# Fitting a minibinder to a MazF-family toxin

The target, a MazF-family toxin from Lentilactobacillus parafarraginis, poses a mixed chemical problem. Its site combines hydrophobic side chains that favor burial, basic residues that need water or an acidic partner, and exposed backbone available for hydrogen bonding. Every structure and binding outcome here is computed, not measured.

Target sequence: MTIDPFDVAWMYVGFVQGQGGKKRPILILKSQDNQLFFYAITSKFIQKSATIQKQSAPIMKWREVGGLTKPSVIDVGQIFSVDISATDTIEVTGHLTREDVINLKQTVERFEAFRS

Starting binder, 88 residues: MSDLFVKIKAKSEKDMDEVMDVAQEIVAEVEDNAPNKKVDLGEIRANPGSSVEFKFKKLDAKTAEEVKAIIKKVAAKYGYEVEIEEEQ

Predicted starting complex, target first:
């Protein structure tokens, strides 16, 4: 499986009895030292606290990304990691558009400036 | 100076998505309310089906106590117990 920066993927995060599993979308950042690093993606922006909303980058072209069926945002507040040995729980489904990569980078810059 | 290691266990495998969200809310609340706002956080380690783990690095004693209080308050709001280990 090939995983590139800014790939959109779905990660198995829990087993739902009788339903197979529960997956959530993630934005791939890098792989290093047998770990995969990512931002969380969510379609539940309105339900998040104001703080989380301020650190979220909308995916404006979500219909073009692949694997997203709802308007979604990237939470850039925290980087997650997962052991890459769990790769059978990760399915790459798409890739951010160039426009959304630019918007993501601008959001990260604003957020990093706010935190410093 | 101390590090705070935090672990949040899912109540069941189906709650792991919520546990990841709770971890994000905890970090956001700490960053909003910690006394000096300069909180050094590594990545949040996800253990699918099981738990999330993360740490706050290099906290002075006053900040460490306030951060522990925030972690417990937010986790309790969502019904989760947390394991916190303080390491000098």
């Amino acid at each position: 499986m090939t995983i590139d920066p800014f790939d959109v993927a779905w990660m198995y995060v829990g087993f739902v009895q009788g339903q197979g599993g529960k997956k959530r979308p993630i934005l791939i950042l890098k792989s290093q030292d047998n770990q995969l690093f990512f931002y969380a993606i969510t379609s539940k922006f309105i339900q998040k606290s104001a703080t989380i909303q301020k650190q979220s980058a909308p995916i404006m072209k979500w219909r073009e990304v692949g694997g997203l069926t709802k308007p979604s945002v990237i939470d850039v507040g925290q980087i997650f990691s997962v052991d890459i040995s769990a790769t059978d729980t990760i399915e790459v489904t798409g890739h951010l558009t160039r426009e959304d990569v630019i918007n993501l980078k601008q959001t990260v810059e604003r957020f990093e400036a706010f935190r410093s | 100076m101390s590090d705070l290691f935090v672990k949040i266990k899912a109540k069941s495998e189906k709650d792991m998505d919520e546990v990841m969200d709770v971890a994000q809310e905890i970090v956001a609340e700490v960053e909003d309310n910690a006394p000096n706002k300069k909180v050094d956080l590594g990545e949040i380690r996800a253990n699918p089906g099981s738990s999330v783990e993360f740490k706050f690095k290099k906290l002075d004693a006053k900040t460490a106590e306030e951060v522990k209080a925030i972690i417990k308050k937010v986790a309790a709001k969502y019904g989760y117990e947390v394991e916190i280990e303080e390491e000098q």

The binder lays its first helix across the site, while its second strand pairs with the backbone of target I79 and S81. All mutations are in the binder, and each trial builds on the current lead, initially the starting design.

## Trial 1: E13P/K14S

In the first helix, binder E13 rests against target F15, and K14 grazes target V16 and K22. The predicted effect of E13P/K14S is favorable for binding, and it becomes the current lead. P13 touches target G14 as well as F15, while S14 makes little contact. Proline may suit the aromatic neighbor, or losing the lysine may ease repulsion from target K22.

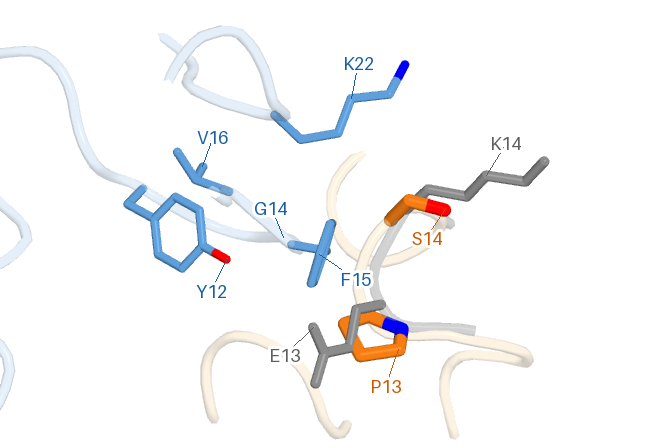
E13P/K14S near target G14, F15 and K22, with old side chains gray, new ones orange and target residues blue. Dashes in these pictures mark polar contacts in a single prediction; the description keeps to bonds found in a majority of the models.

## Trial 2: M20F/L41K

Binder M20 nestles among target M11, V13, R24, F38 and F80, while loop residue L41 brushes target Q78. Against the current lead, this variant is predicted to bind more weakly. F20 keeps methionine's partners. K41 hydrogen-bonds to the backbone of target G77 but sits near the like charge of R115. Either that repulsion or the rigid ring could be responsible.

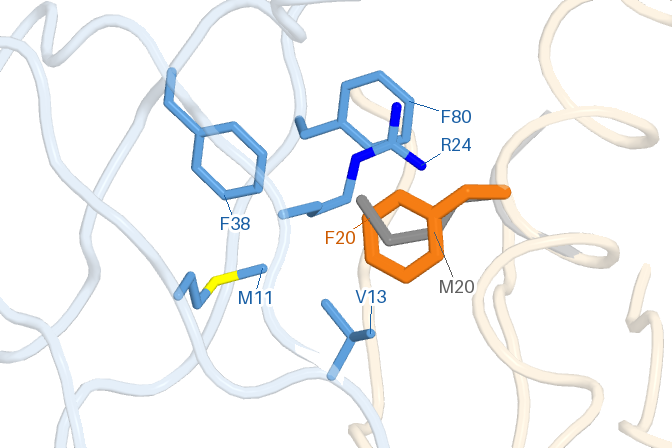
M20F among target M11, V13, R24, F38 and F80.

## Trial 3: M20G/K38R

Binder M20 occupies that largely hydrophobic patch, and loop residue K38 just reaches target R115. According to the model, M20G/K38R likely diminishes binding greatly. G20 only skims target F80, R38 stays peripheral, and binder E25 loses a hydrogen bond to target S49. Glycine probably leaves a gap and loosens the helix.

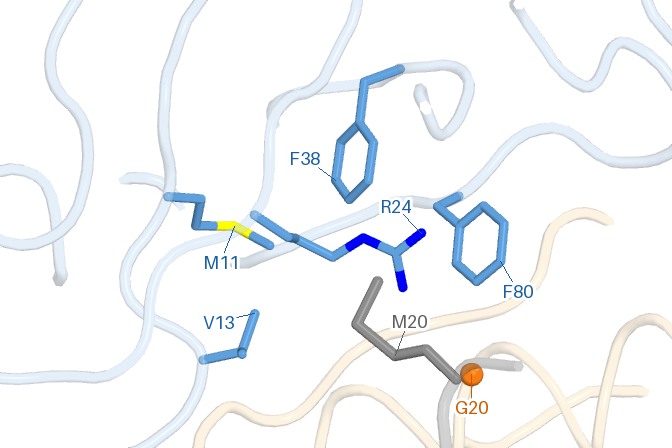
M20G with target M11, V13, R24, F38 and F80.

## Trial 4: D21E/K38M

Helical binder residue D21 forms salt bridges with target R24 and K48, whereas K38 has only its glancing contact with target R115. This variant is predicted to be a much weaker binder than the current lead. E21 keeps K48 but loses R24, and M38 finds no steady partner. The extra methylene may carry the carboxylate out of position between the basic residues.

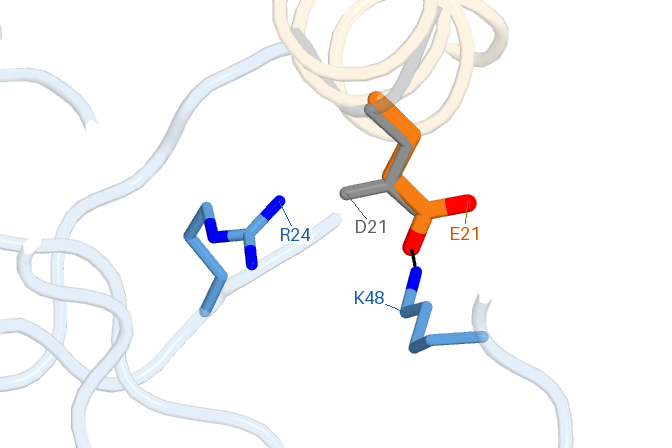
D21E beside target R24 and K48.

## Trial 5: M20Y/E43S

Binder M20 sits in its hydrophobic patch, and loop residue E43 lies against target F37, I79 and S81. The model marks M20Y/E43S as sharply affinity-lowering. Y20 loses target M11 and F38, while S43 gains a hydrogen bond to S81 but gives up F37. Thinner packing at both positions is a plausible cause.

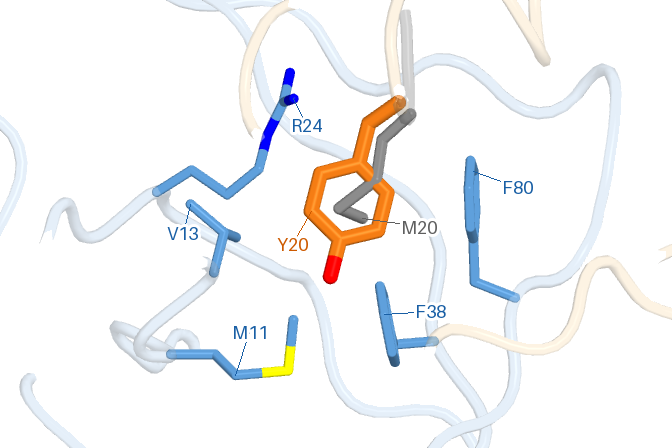
M20Y among target M11, V13, R24, F38 and F80.

## Trial 6: D21E/A46Y

Binder D21 bridges target R24 and K48, and strand residue A46 pairs through its backbone with target S81. The computed effect is strongly unfavorable for binding. Y46 keeps that pairing and reaches target M11 and V82, but binder M20 loses target M11 and V13, suggesting crowding. E21 again misses R24, and as in trial 4, binder E25 loses a bond to target S49.

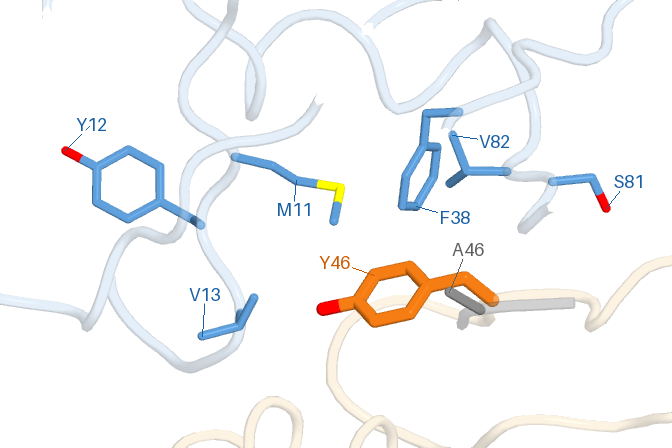
A46Y near target M11, V13, F38, S81 and V82.

## Trial 7: M20L/A28S

Binder M20 reaches into its patch, and A28, two helical turns along, touches target T51 and I52. Relative to the current lead, the variant is expected to bind far more weakly. L20 loses target M11 and F38, and S28 retains only I52. Branched leucine may lack methionine's reach, though the polar serine could also contribute.

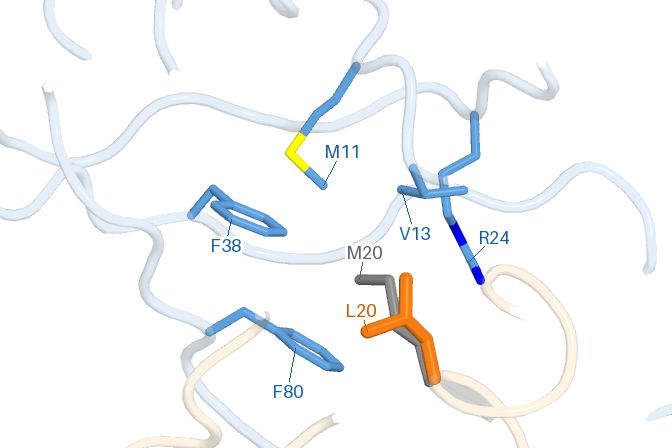
M20L with target M11, V13, R24, F38 and F80.

## Trial 8: E31D/R45I

Helical binder residue E31 forms a salt bridge with target R115, while strand residue R45 lightly contacts target Q35, S81 and D83. In the model, E31D/R45I likely has no real effect on binding, so the current lead stays. D31 preserves the bridge and I45 remains marginal, which may explain the tolerance.

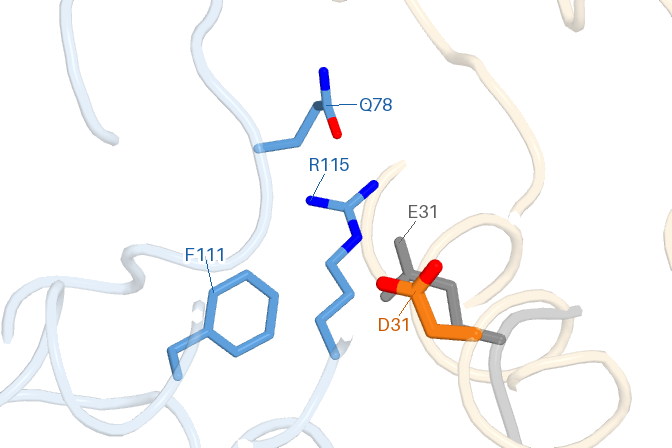
E31D near target Q78, F111 and R115.

## Trial 9: E31I/D32Y

Binder E31 pairs with target R115, and its neighbor D32 touches and hydrogen-bonds to target T51. This variant is predicted to be a stronger binder and becomes the current lead, retaining E13P/K14S.

I31 lies against target R115, and Y32 meets target F114. New hydrogen bonds link binder E29 to target T51, the V39 backbone to target R115, and the G42 backbone to target Q78, although binder M20 loses target M11 and A28 loses target I52. Nonpolar and aromatic packing, helped by these bonds, appears to outweigh the lost salt bridge. Neither mutation can be credited alone.

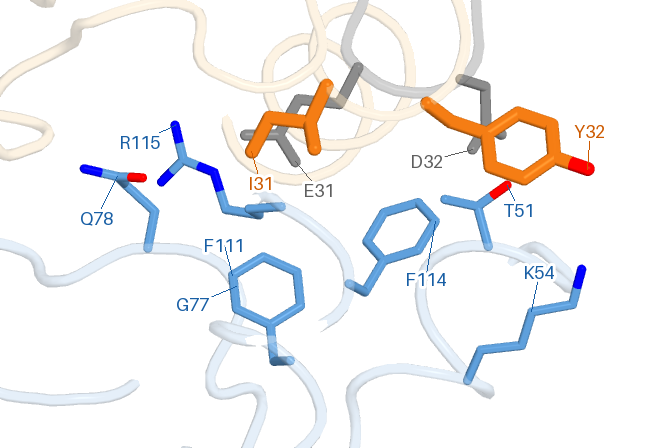
E31I/D32Y near target T51, F111, F114 and R115.

## Trial 10: A46L/P48I

Binder A46 pairs with the backbone of target S81, and loop residue P48 contacts target V13 and V82. The variant is computed to be affinity-preserving and is not carried forward. L46 keeps the pairing and adds V82, while I48 keeps proline's partners. This edge seems to accept larger aliphatic groups without rewarding them.

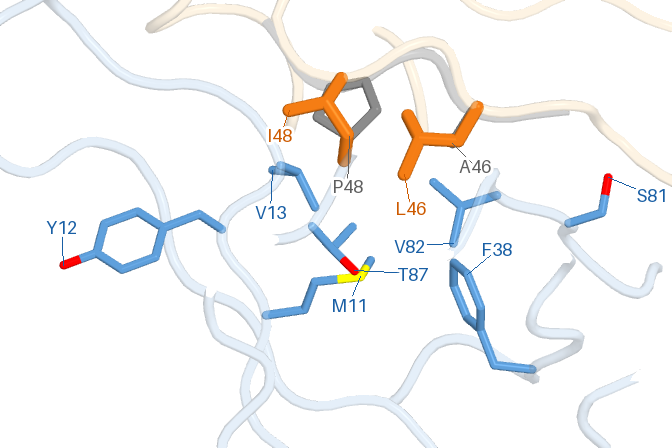
A46L/P48I near target V13, S81 and V82.

## Trial 11: A28L/I31M

Binder A28 now touches target T51, and I31 rests on target R115. The predicted effect of A28L/I31M is unfavorable for binding. L28 extends to target I52, G77 and F111, and M31 also reaches F111. These added contacts do not explain the decline.

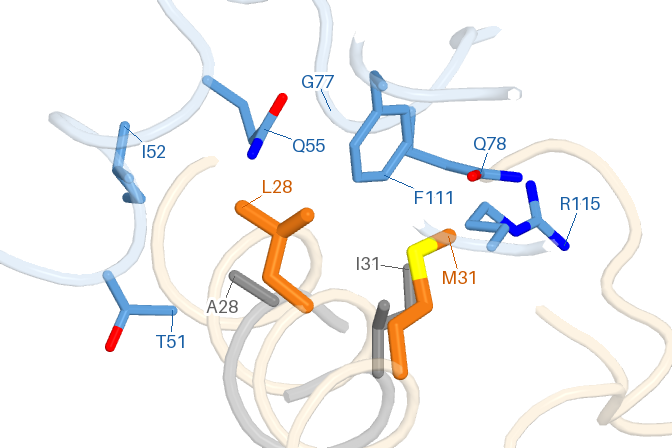
A28L/I31M among target T51, I52, G77, F111 and R115.

## Trial 12: E25I/I44E

Helical binder residue E25 hydrogen-bonds to target S49 and touches I52. Strand residue I44 contacts target Q78 and F80 and pairs with the backbone of I79 and S81. Compared with the current lead, the variant is predicted to bind far more weakly. The model cannot place it reliably, so its contacts are unknown. Isoleucine cannot make glutamate's side-chain bonds, and a charge beside target F80 is probably costly.

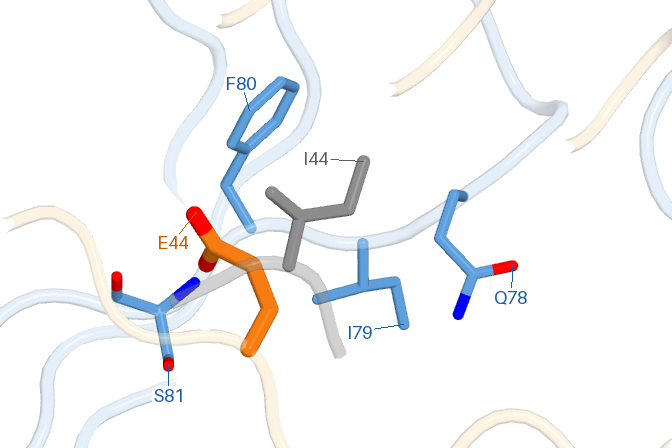
I44E laid onto the earlier design's pose, beside target Q78, I79, F80 and S81.

## Trial 13: D21T/E25M

Binder D21 engages target R24 and K48, while E25 engages target S49 and I52. The model suggests that D21T/E25M greatly diminishes binding. Again, no trustworthy arrangement emerges. Removing both carboxylates plausibly strips the helix of its polar anchors.

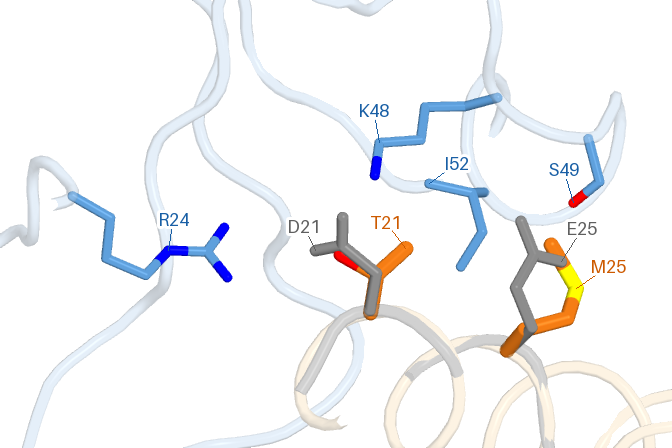
D21T/E25M laid onto the earlier design's pose, near target R24, K48, S49 and I52.

## Trial 14: V27Y/E29T

On the helix, binder V27 touches target Q78, and E29 hydrogen-bonds to target T51. The variant is expected to be a weaker binder than the current lead. Y27 still meets Q78, but T29 has no lasting contact, and binder I31 loses target R115. Threonine may be too short, or the ring may shift the helix.

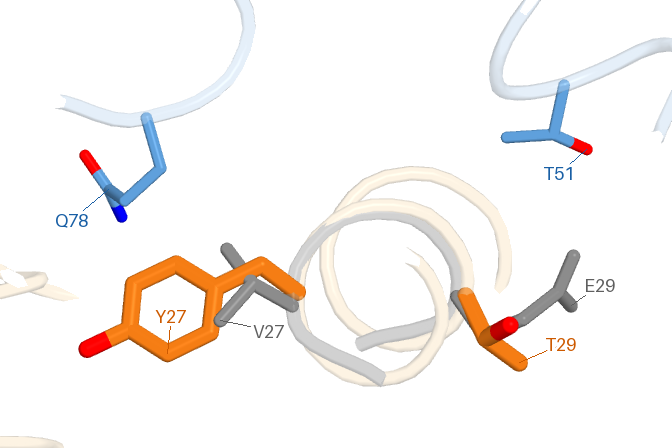
V27Y/E29T beside target T51 and Q78.

## Trial 15: M20F/Y32E

Binder M20 contacts target V13, R24, F38 and F80, and Y32 lies against target F114. The prediction for M20F/Y32E is strongly affinity-lowering. F20 keeps those partners and adds M11, but E32 leaves F114 and merely brushes T51. Binder E29, I31 and G42 also lose contacts. This suggests that Y32 steadies the region, although M20F is never tested alone.

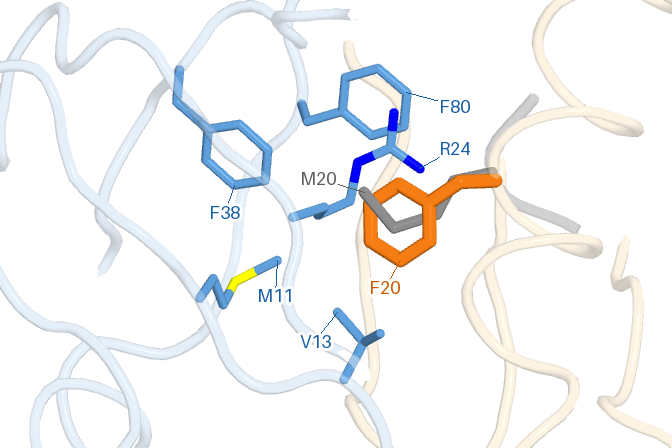
M20F surrounded by target M11, V13, R24, F38 and F80.

## Trial 16: S14D/V27L

Binder S14 grazes target K22, and V27 touches target Q78. The modelled effect is strongly unfavorable for binding. D14 rests against K22 and L27 keeps Q78, but binder M20 loses target V13, and binder E29 and G42 lose their hydrogen bonds. A shifted helix could account for such scattered losses.

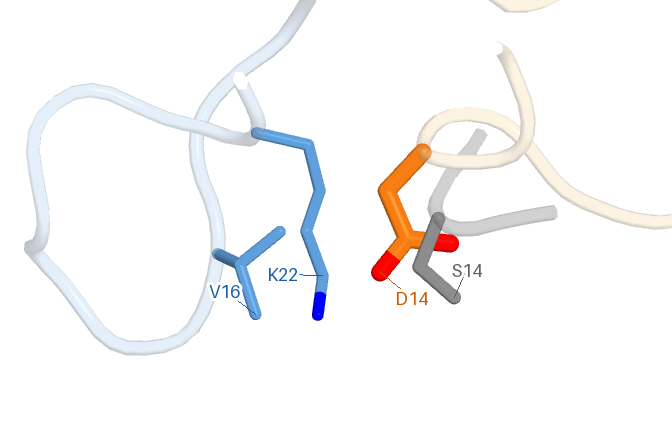
S14D near target V16 and K22.

## The final design

The best design is E13P/K14S/E31I/D32Y, from trial 9. It is predicted to bind better than the start, with a confidently modelled interface.

Final sequence: MSDLFVKIKAKSPSDMDEVMDVAQEIVAEVIYNAPNKKVDLGEIRANPGSSVEFKFKKLDAKTAEEVKAIIKKVAAKYGYEVEIEEEQ

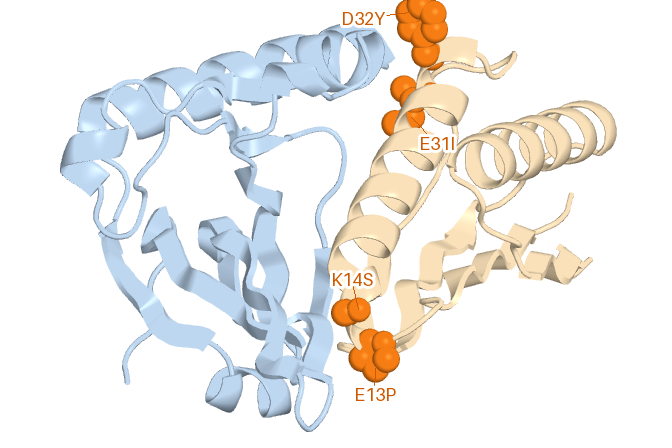
The whole final complex, with the target pale blue, the binder pale orange and side chains that differ from the start as orange spheres.

## What this target wants

Because the mutations come in pairs, preferences at single positions remain inferences. On the binder helix, the predictions favor flexible methionine at 20 against target V13, F38 and F80, and short, acidic aspartate at 21 between target R24 and K48. Glutamates at 25 and 29 supply hydrogen bonds to target S49 and T51. Proline 13 with serine 14 suits one end, and isoleucine 31 with tyrosine 32 suits the other, against target R115 and F114.

The favored design also keeps binder D17 paired with target R24 and Q24 bonded to target D75. Its strand holds hydrophobic I44 beside target F80 and preserves backbone pairing with target I79 and S81, while binder 45, 46 and 48 appear more tolerant.

The predictions argue against replacing binder M20, lengthening or neutralizing D21, removing the carboxylate at 25, putting an acid at 14, 32 or 44, or adding bulk at 27 and 28. Extra contacts alone do not reliably improve predicted binding at this site.